Scientist: The target is the UPF0738 protein MJG50_12915 from Bacillaceae: MQKHIEINNFQLLNDKLMLEGNCSNISTDSLKASGQMLVDSDSYAFIYKLENEQEYIYVRLTIELWTALKNVINNRLPVVLQLNGLKIELENIIEELTYLISNIEGNANYGEEMVAKVEEAFL

The starting nanobody, numbered sequentially along its chain, is: QLQLVESGGGLVQAGGSLRLSCTASGSAKVMGWFRQGPGKEREFVASIYIRIGVTYYVDSVKGRFTISRDNAKNTLYLQMNSLKSEDTAVYYCAAQIRGQQREFDHWGKGTRVTVSS

In silico complex, binder last:
Amino acid sequence: MQKHIEINNFQLLNDKLMLEGNCSNISTDSLKASGQMLVDSDSYAFIYKLENEQEYIYVRLTIELWTALKNVINNRLPVVLQLNGLKIELENIIEELTYLISNIEGNANYGEEMVAKVEEAFL
Amino acid sequence: QLQLVESGGGLVQAGGSLRLSCTASGSAKVMGWFRQGPGKEREFVASIYIRIGVTYYVDSVKGRFTISRDNAKNTLYLQMNSLKSEDTAVYYCAAQIRGQQREFDHWGKGTRVTVSS
């Protein structure tokens, strides 16, 4: 149904955050960053959308990454996703992530635990 | 009702500096500065997400203007350096209280900045 990329390794460098994901069932032809993000409050994840000509592919940024993402925001670092040798910069991620964090802050509609985890990690 | 009061506008020579202030009567998630020059539409200048601390600037002011906030005084600042005649405008403080929209919904009355050659 929806195709997801899980991040199985990451490295925070002085000049960027590198993410490694698996995409065994995903065509990388024409794959690009959409510049859009979503929230999955049930699984405590931020979702970055990739797209190709046929579908959206959802990159899952789970809690384990949130400390690194805070550093990305603070230092304005690019985030680069590596998929089987393909590298994609996750455009607009700081702007989208900042918006989502602000939307979640103090907002019980996201659930008390999600709000608490986001506030602890980013605020 | 959130109120925003700007101050610090005035006449300054090109190449000079000026600091604008905006005192808020309450809390907001995002605050920013807009400006409207003679015969022009109001345009975005800079913003700051209050708790997370991230700032944004329009390209024409990057490296010259700095937005900041004093939490204890509930005051937003815009430090304007290397001013140009193109920076002449009425500057407006703006805020988003809830942060659930991308648009600013509270506005001050503005403070005038005139940059002379």

All structures and effects on binding here are computed predictions, not measurements.

In the first trial, would changing the binder's Gly99 to Thr make it bind less well?

Colleague: No, it is predicted to bind better. Glycine only grazes the target's Tyr99, Ser102 and Asn103. Threonine rests against Ser102 and hydrogen bonds to Ser102 and Asn103, including the latter's backbone. The binder's Gln100 also gains a backbone hydrogen bond to that asparagine. A hydroxyl seems to suit this polar stretch of helix, and the variant becomes the current lead.

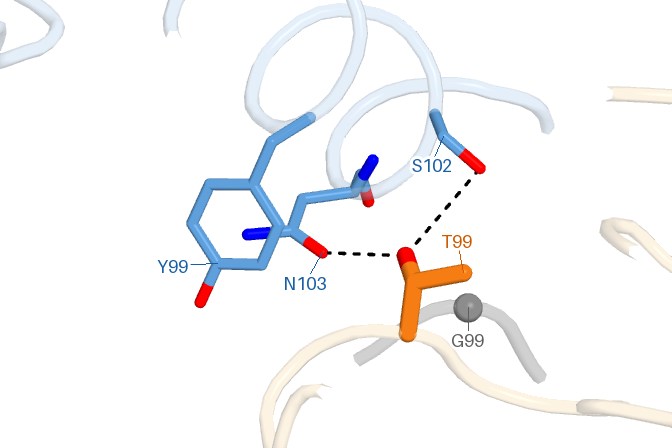
Gly99 to Thr, with the old residue gray, the new one orange, and target Tyr99, Ser102 and Asn103 blue. Throughout, dashed lines are the polar contacts of just the one model drawn; the text counts only contacts that most of the models share.

Scientist: Would Thr99 to Gly with Gln100 to Gly be worth keeping in the binder?

Colleague: No, predicted binding declines. Threonine's hydrogen bonds disappear, and the backbone at position 100 holds target Tyr99 but lets go of Asn103. Undoing the previous gain could explain this, so the role of the glutamine side chain is unclear.

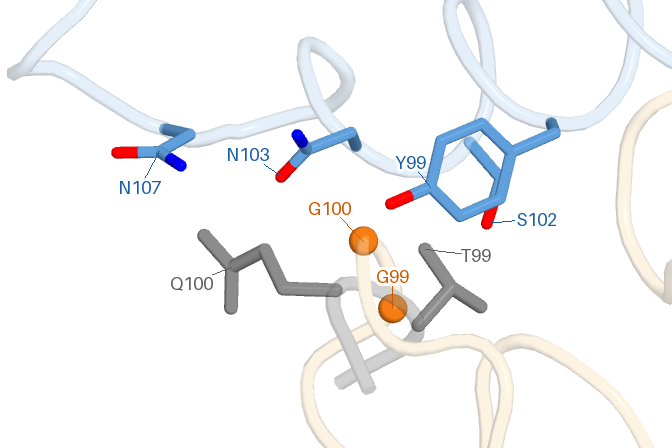
Thr99 to Gly and Gln100 to Gly, near target Tyr99, Ser102, Asn103 and Asn107.

Scientist: Does Arg102 to Phe make a stronger or weaker binder?

Colleague: Much weaker, by prediction. Arginine forms a salt bridge with target Glu96 and lies against target Tyr99. With phenylalanine, no reliable binding pose emerges. A ring could pack against tyrosine, but presumably cannot make up for the lost charge pair.

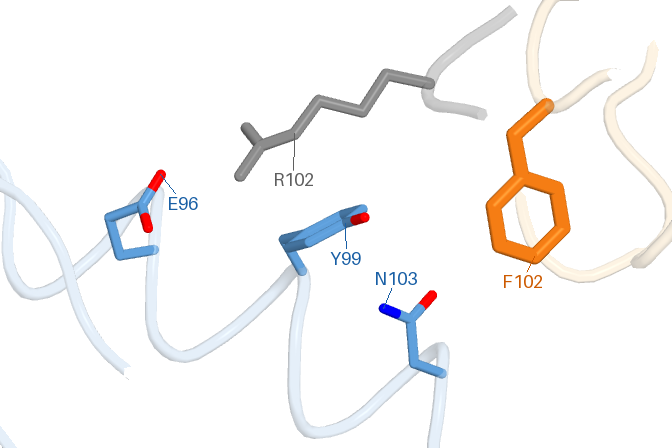
Arg102 to Phe, laid onto the earlier pose, with target Glu96, Tyr99 and Asn103.

Scientist: What do Thr99 to Asn and Arg102 to Lys, together in the binder, do to complex formation?

Colleague: It is predicted to be strongly disfavoured. The binder can no longer be placed with confidence. Lysine keeps the charge but lacks arginine's flat, branched tip, which may matter beside target Glu96 and Tyr99. Threonine is gone too, so neither change can take the blame alone.

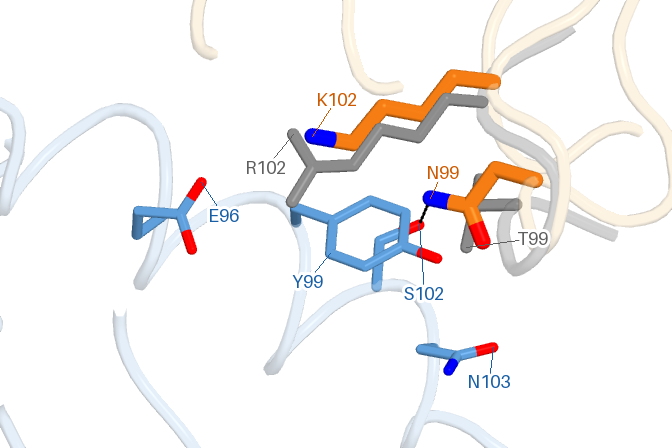
Thr99 to Asn and Arg102 to Lys, near target Glu96, Tyr99, Ser102 and Asn103.

Scientist: Would a binder with Arg51 to His and Thr99 to Ser bind less well than the current lead?

Colleague: Yes, it is expected to. Histidine still touches Glu105 in a target loop, but a hydrogen bond replaces the salt bridge, and contact with target Leu123 goes. Serine loses threonine's hydrogen bonds and only brushes target Asn103 and Asn107. Either loss could matter, and a new hydrogen bond from binder Gln100 to target Tyr110 does not compensate.

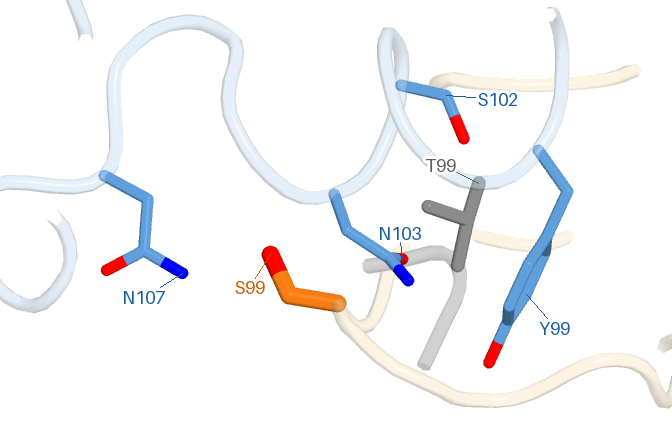
Thr99 to Ser, beside target Tyr99, Ser102, Asn103 and Asn107.

Scientist: Are the binder changes Lys29 to Ser and Tyr56 to Gln worth adopting together?

Colleague: No, predicted binding falls sharply, leaving no dependable pose. Lysine hydrogen bonds to the target backbone at Ser102 and Glu105, and tyrosine to target Thr98. The shorter replacements may not reach those partners, though this trial cannot separate their effects.

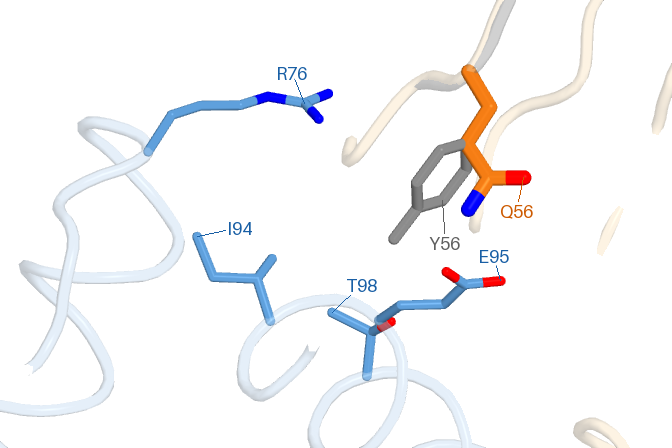
Tyr56 to Gln, laid onto the earlier pose, with target Arg76, Ile94, Glu95 and Thr98.

Scientist: Is the binder stronger or weaker with Tyr49 to Leu?

Colleague: Far weaker in the prediction. Tyrosine sits against Tyr99 and Ser102 on the target helix, whereas the leucine variant has no convincing placement. Hydrophobic character alone seems insufficient here.

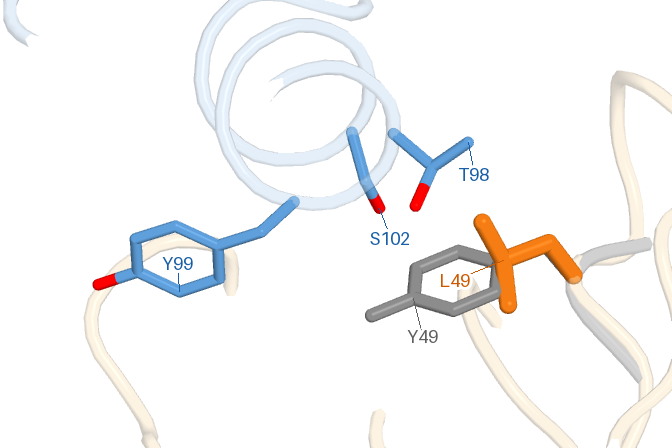
Tyr49 to Leu, laid onto the earlier pose, with target Thr98, Tyr99 and Ser102.

Scientist: How does Tyr49 to Arg affect complex formation?

Colleague: It is predicted to be heavily disfavoured, with the binder's position left uncertain. Arginine has length and a flat tip, but it is flexible and charged, probably a poor substitute for a ring against these uncharged target residues.

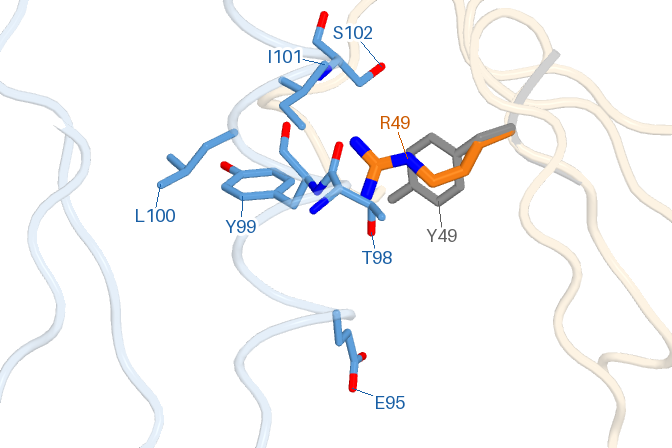
Tyr49 to Arg, laid onto the earlier pose, with target residues including Glu95, Thr98, Tyr99 and Ser102.

Scientist: Would the binder do less well with Thr99 to Asn alone?

Colleague: Yes, modelled binding is weaker. Asparagine meets target Tyr99 and keeps a hydrogen bond to Ser102, but the bonds to target Asn103 vanish, including the one from binder Gln100. The decline is smaller than when Arg102 to Lys accompanies it, suggesting that the lysine does harm of its own.

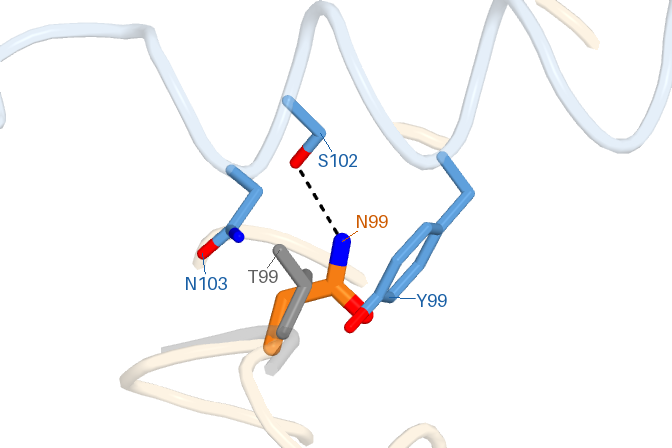
Thr99 to Asn, beside target Tyr99, Ser102 and Asn103.

Scientist: Is the binder's Val54 to Leu worth keeping?

Colleague: No, computed binding declines. Valine touches target Thr98, and leucine reaches Arg76 and Ile94 as well, while binder Ile52 gains contact with that threonine. However, binder Tyr56 loses its hydrogen bond to target Thr98, and binder Thr99 its bond to the target's Asn103 backbone. The extra bulk may shift the fit.

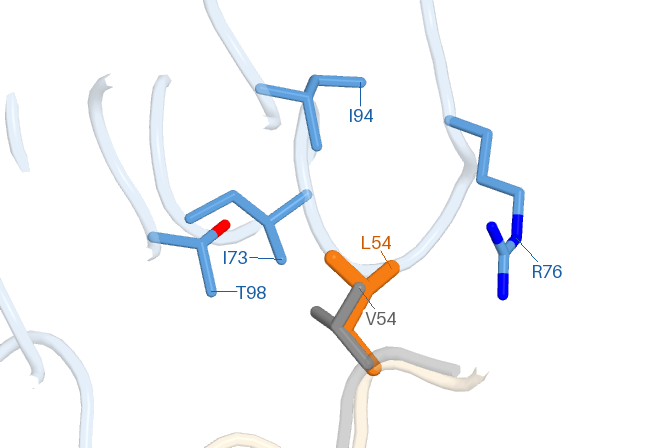
Val54 to Leu, among target Ile73, Arg76, Ile94 and Thr98.

Scientist: Would you call the binder stronger or weaker with Lys29 to Leu?

Colleague: Much weaker, as modelled, and without a trustworthy pose. Leucine has no side-chain donor to replace lysine's bonds to the target backbone at Ser102 and Glu105, where the helix gives way to a loop. That is a likely cause.

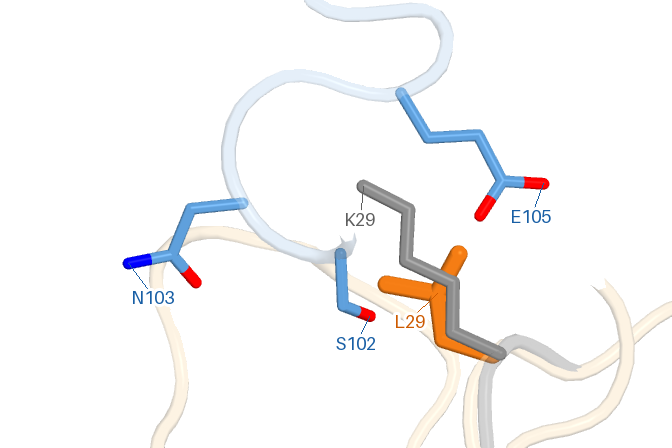
Lys29 to Leu, laid onto the earlier pose, with target Ser102, Asn103 and Glu105.

Scientist: What is expected for the complex when the binder takes Thr99 to Glu?

Colleague: Its formation is predicted to be strongly disfavoured, and no clear arrangement emerges. Threonine's hydroxyl can donate and accept hydrogen bonds at target Ser102 and Asn103. Glutamate's carboxylate only accepts, and nearby target Glu105 may repel it.

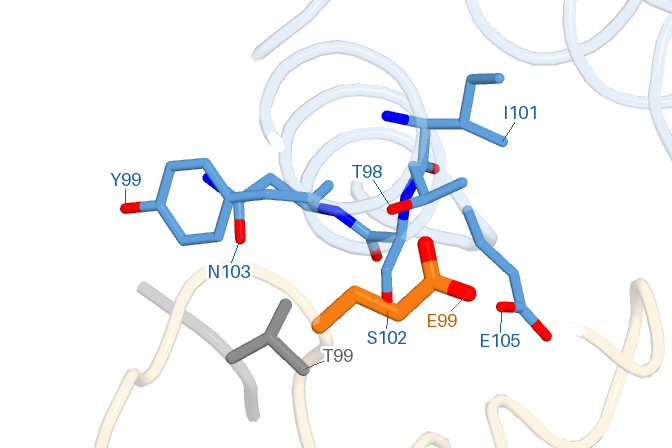
Thr99 to Glu, laid onto the earlier pose, with target residues including Ser102, Asn103 and Glu105.

Scientist: Would Tyr49 to Asn weaken the binder?

Colleague: Yes, greatly, according to the prediction, which offers no secure pose. A small amide stays polar but probably cannot cover target Tyr99 and Ser102 as the ring does.

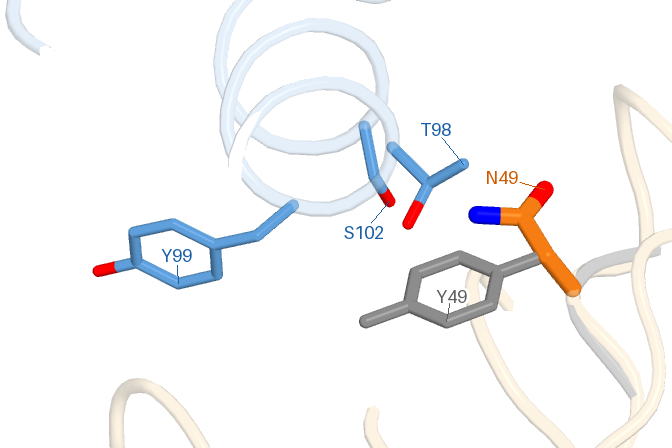
Tyr49 to Asn, laid onto the earlier pose, with target Thr98, Tyr99 and Ser102.

Scientist: Should the binder adopt Lys29 to His?

Colleague: No, expected binding drops steeply and the pose becomes uncertain. Histidine can donate a hydrogen bond, but it is shorter and mostly neutral. The target backbone at Ser102 and Glu105 may need lysine's reach, its charge, or both.

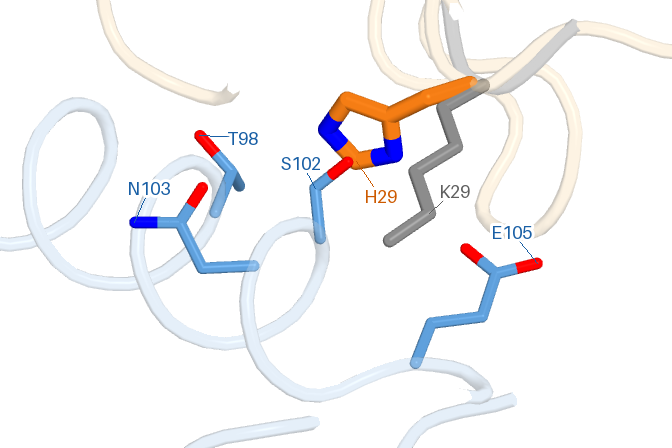
Lys29 to His, laid onto the earlier pose, with target Thr98, Ser102, Asn103 and Glu105.

Scientist: Does Arg102 to Leu give a stronger or weaker binder?

Colleague: A far weaker one is predicted, with no reliable placement. Like phenylalanine, leucine could offer target Tyr99 a nonpolar surface but offers target Glu96 no charge. That again points to the salt bridge.

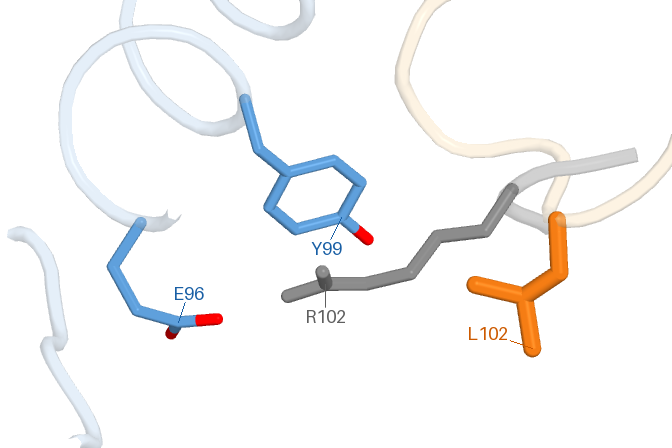
Arg102 to Leu, laid onto the earlier pose, with target Glu96 and Tyr99.

Scientist: How does complex formation respond to Val54 to Glu in the binder?

Colleague: It is predicted to be greatly disfavoured, and the new contacts cannot be read with confidence. Valine makes a compact contact with target Thr98. Partly burying a charge there is probably costly, even with target Arg76 nearby.

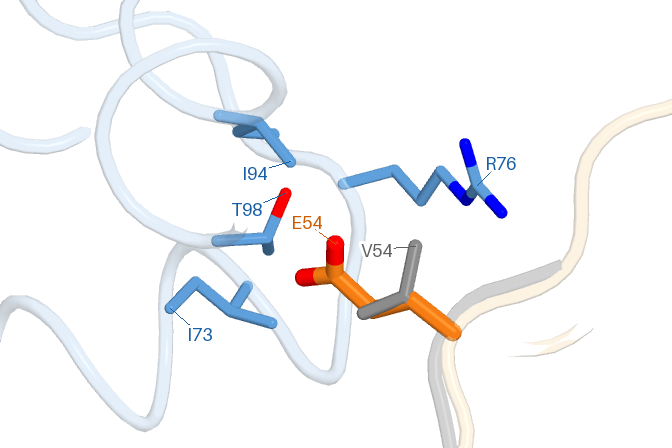
Val54 to Glu, laid onto the earlier pose, with target Ile73, Arg76, Ile94 and Thr98.

Scientist: Would a binder with Tyr56 to Arg bind less well than the current lead?

Colleague: No, it is predicted to bind better. Tyrosine's hydrogen bond to target Thr98 goes, arginine only skims target Glu95, and binder Thr55 loses its backbone bond to target Arg76. These contacts do not explain the gain, though attraction to the acidic Glu95 may contribute. The current lead now carries Arg56 and Thr99.

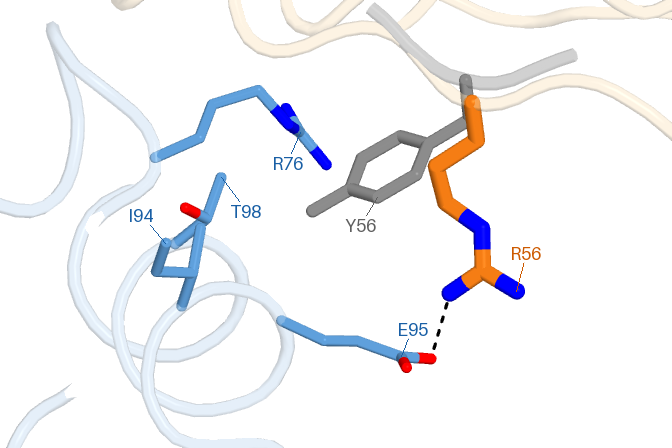
Tyr56 to Arg, near target Arg76, Ile94, Glu95 and Thr98.

Scientist: On that binder, is Tyr49 to Gln worth keeping?

Colleague: No, modelled binding is far poorer. The ring now lies across target Thr98, Tyr99 and Ser102, and with glutamine there is no credible pose. A longer amide apparently cannot replace that broad surface either.

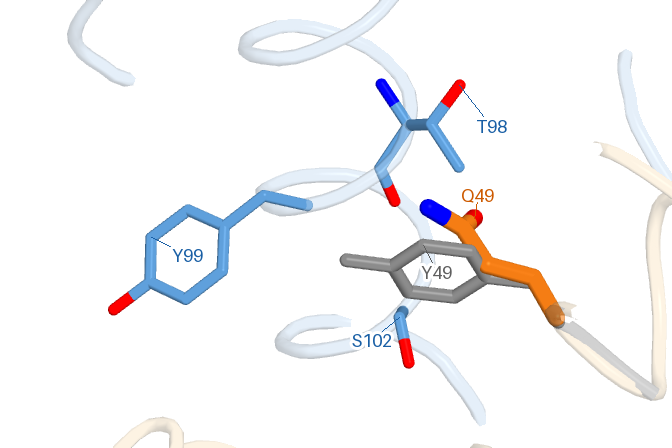
Tyr49 to Gln, laid onto the earlier pose, with target Thr98, Tyr99 and Ser102.

Scientist: With Gln96 to Arg and Thr99 to Tyr together, is the binder stronger or weaker?

Colleague: Much stronger, by prediction, so both enter the current lead. Glutamine has no steady target contact, while arginine hydrogen bonds to target Ser102. Tyrosine gives up threonine's hydrogen bonds, lies against target Asn103 and Asn107, and bonds to the loop backbone at Glu105 and Gly106.

Binder Lys29 trades its backbone bonds and packing for a salt bridge with target Glu105. Binder Arg51 gains a salt bridge with target Glu119, and binder Gln100 a hydrogen bond to target Tyr110. The new arginine may take over at the helix while tyrosine reaches the loop, but neither change is tested alone.

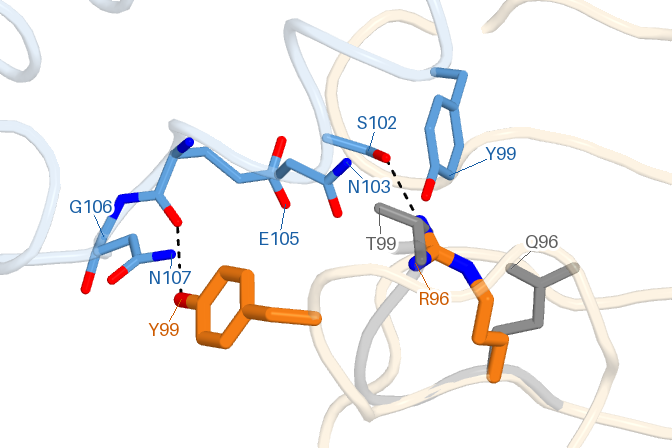
Gln96 to Arg and Thr99 to Tyr, with the old binder laid onto the new pose, near target Tyr99, Ser102, Asn103, Glu105, Gly106 and Asn107.

Scientist: Which design ranks best overall?

Colleague: That one, with predicted binding far better than the start. It carries Tyr56 to Arg, Gln96 to Arg and Gly99 to Tyr, and its interface is confidently modelled. Its sequence is: QLQLVESGGGLVQAGGSLRLSCTASGSAKVMGWFRQGPGKEREFVASIYIRIGVTRYVDSVKGRFTISRDNAKNTLYLQMNSLKSEDTAVYYCAARIRYQQREFDHWGKGTRVTVSS

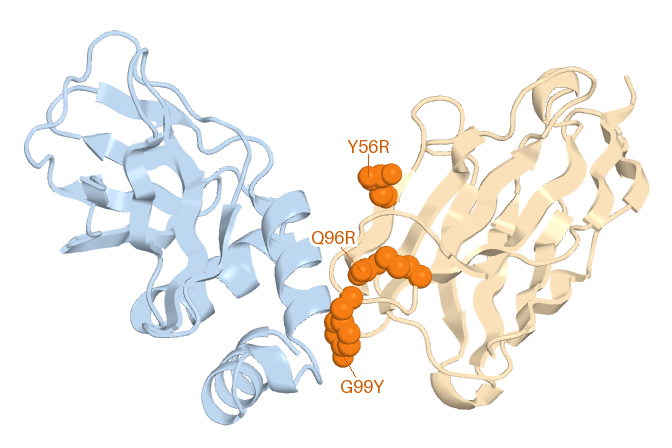
The whole final complex, with the target pale blue, the binder pale orange, and side chains that differ from the start as orange spheres.

Scientist: So what does this target want from a binder?

Colleague: The predictions favour long, positive side chains facing its glutamates. In the best design, binder Lys29, Arg51, Arg56 and Arg102 pair with target Glu105, Glu119, Glu95 and Glu96, respectively.

Against the target helix spanning Thr98 to Ser102, they favour tyrosine's broad ring at binder position 49 and a compact valine at 54. Alongside, binder Ile52 makes nonpolar contact with target Ile73 and Leu123, and binder Thr55 hydrogen bonds to target Arg76, though neither position is varied. At binder position 99, threonine beats glycine, asparagine and glutamate, while tyrosine paired with Arg96 does best, engaging both the helix and the following loop.

In the binder, the predictions argue against leucine or histidine at 29, nonpolar residues at 102, losing the ring at 49, extra bulk at 54, and a negative charge at 54 or 99.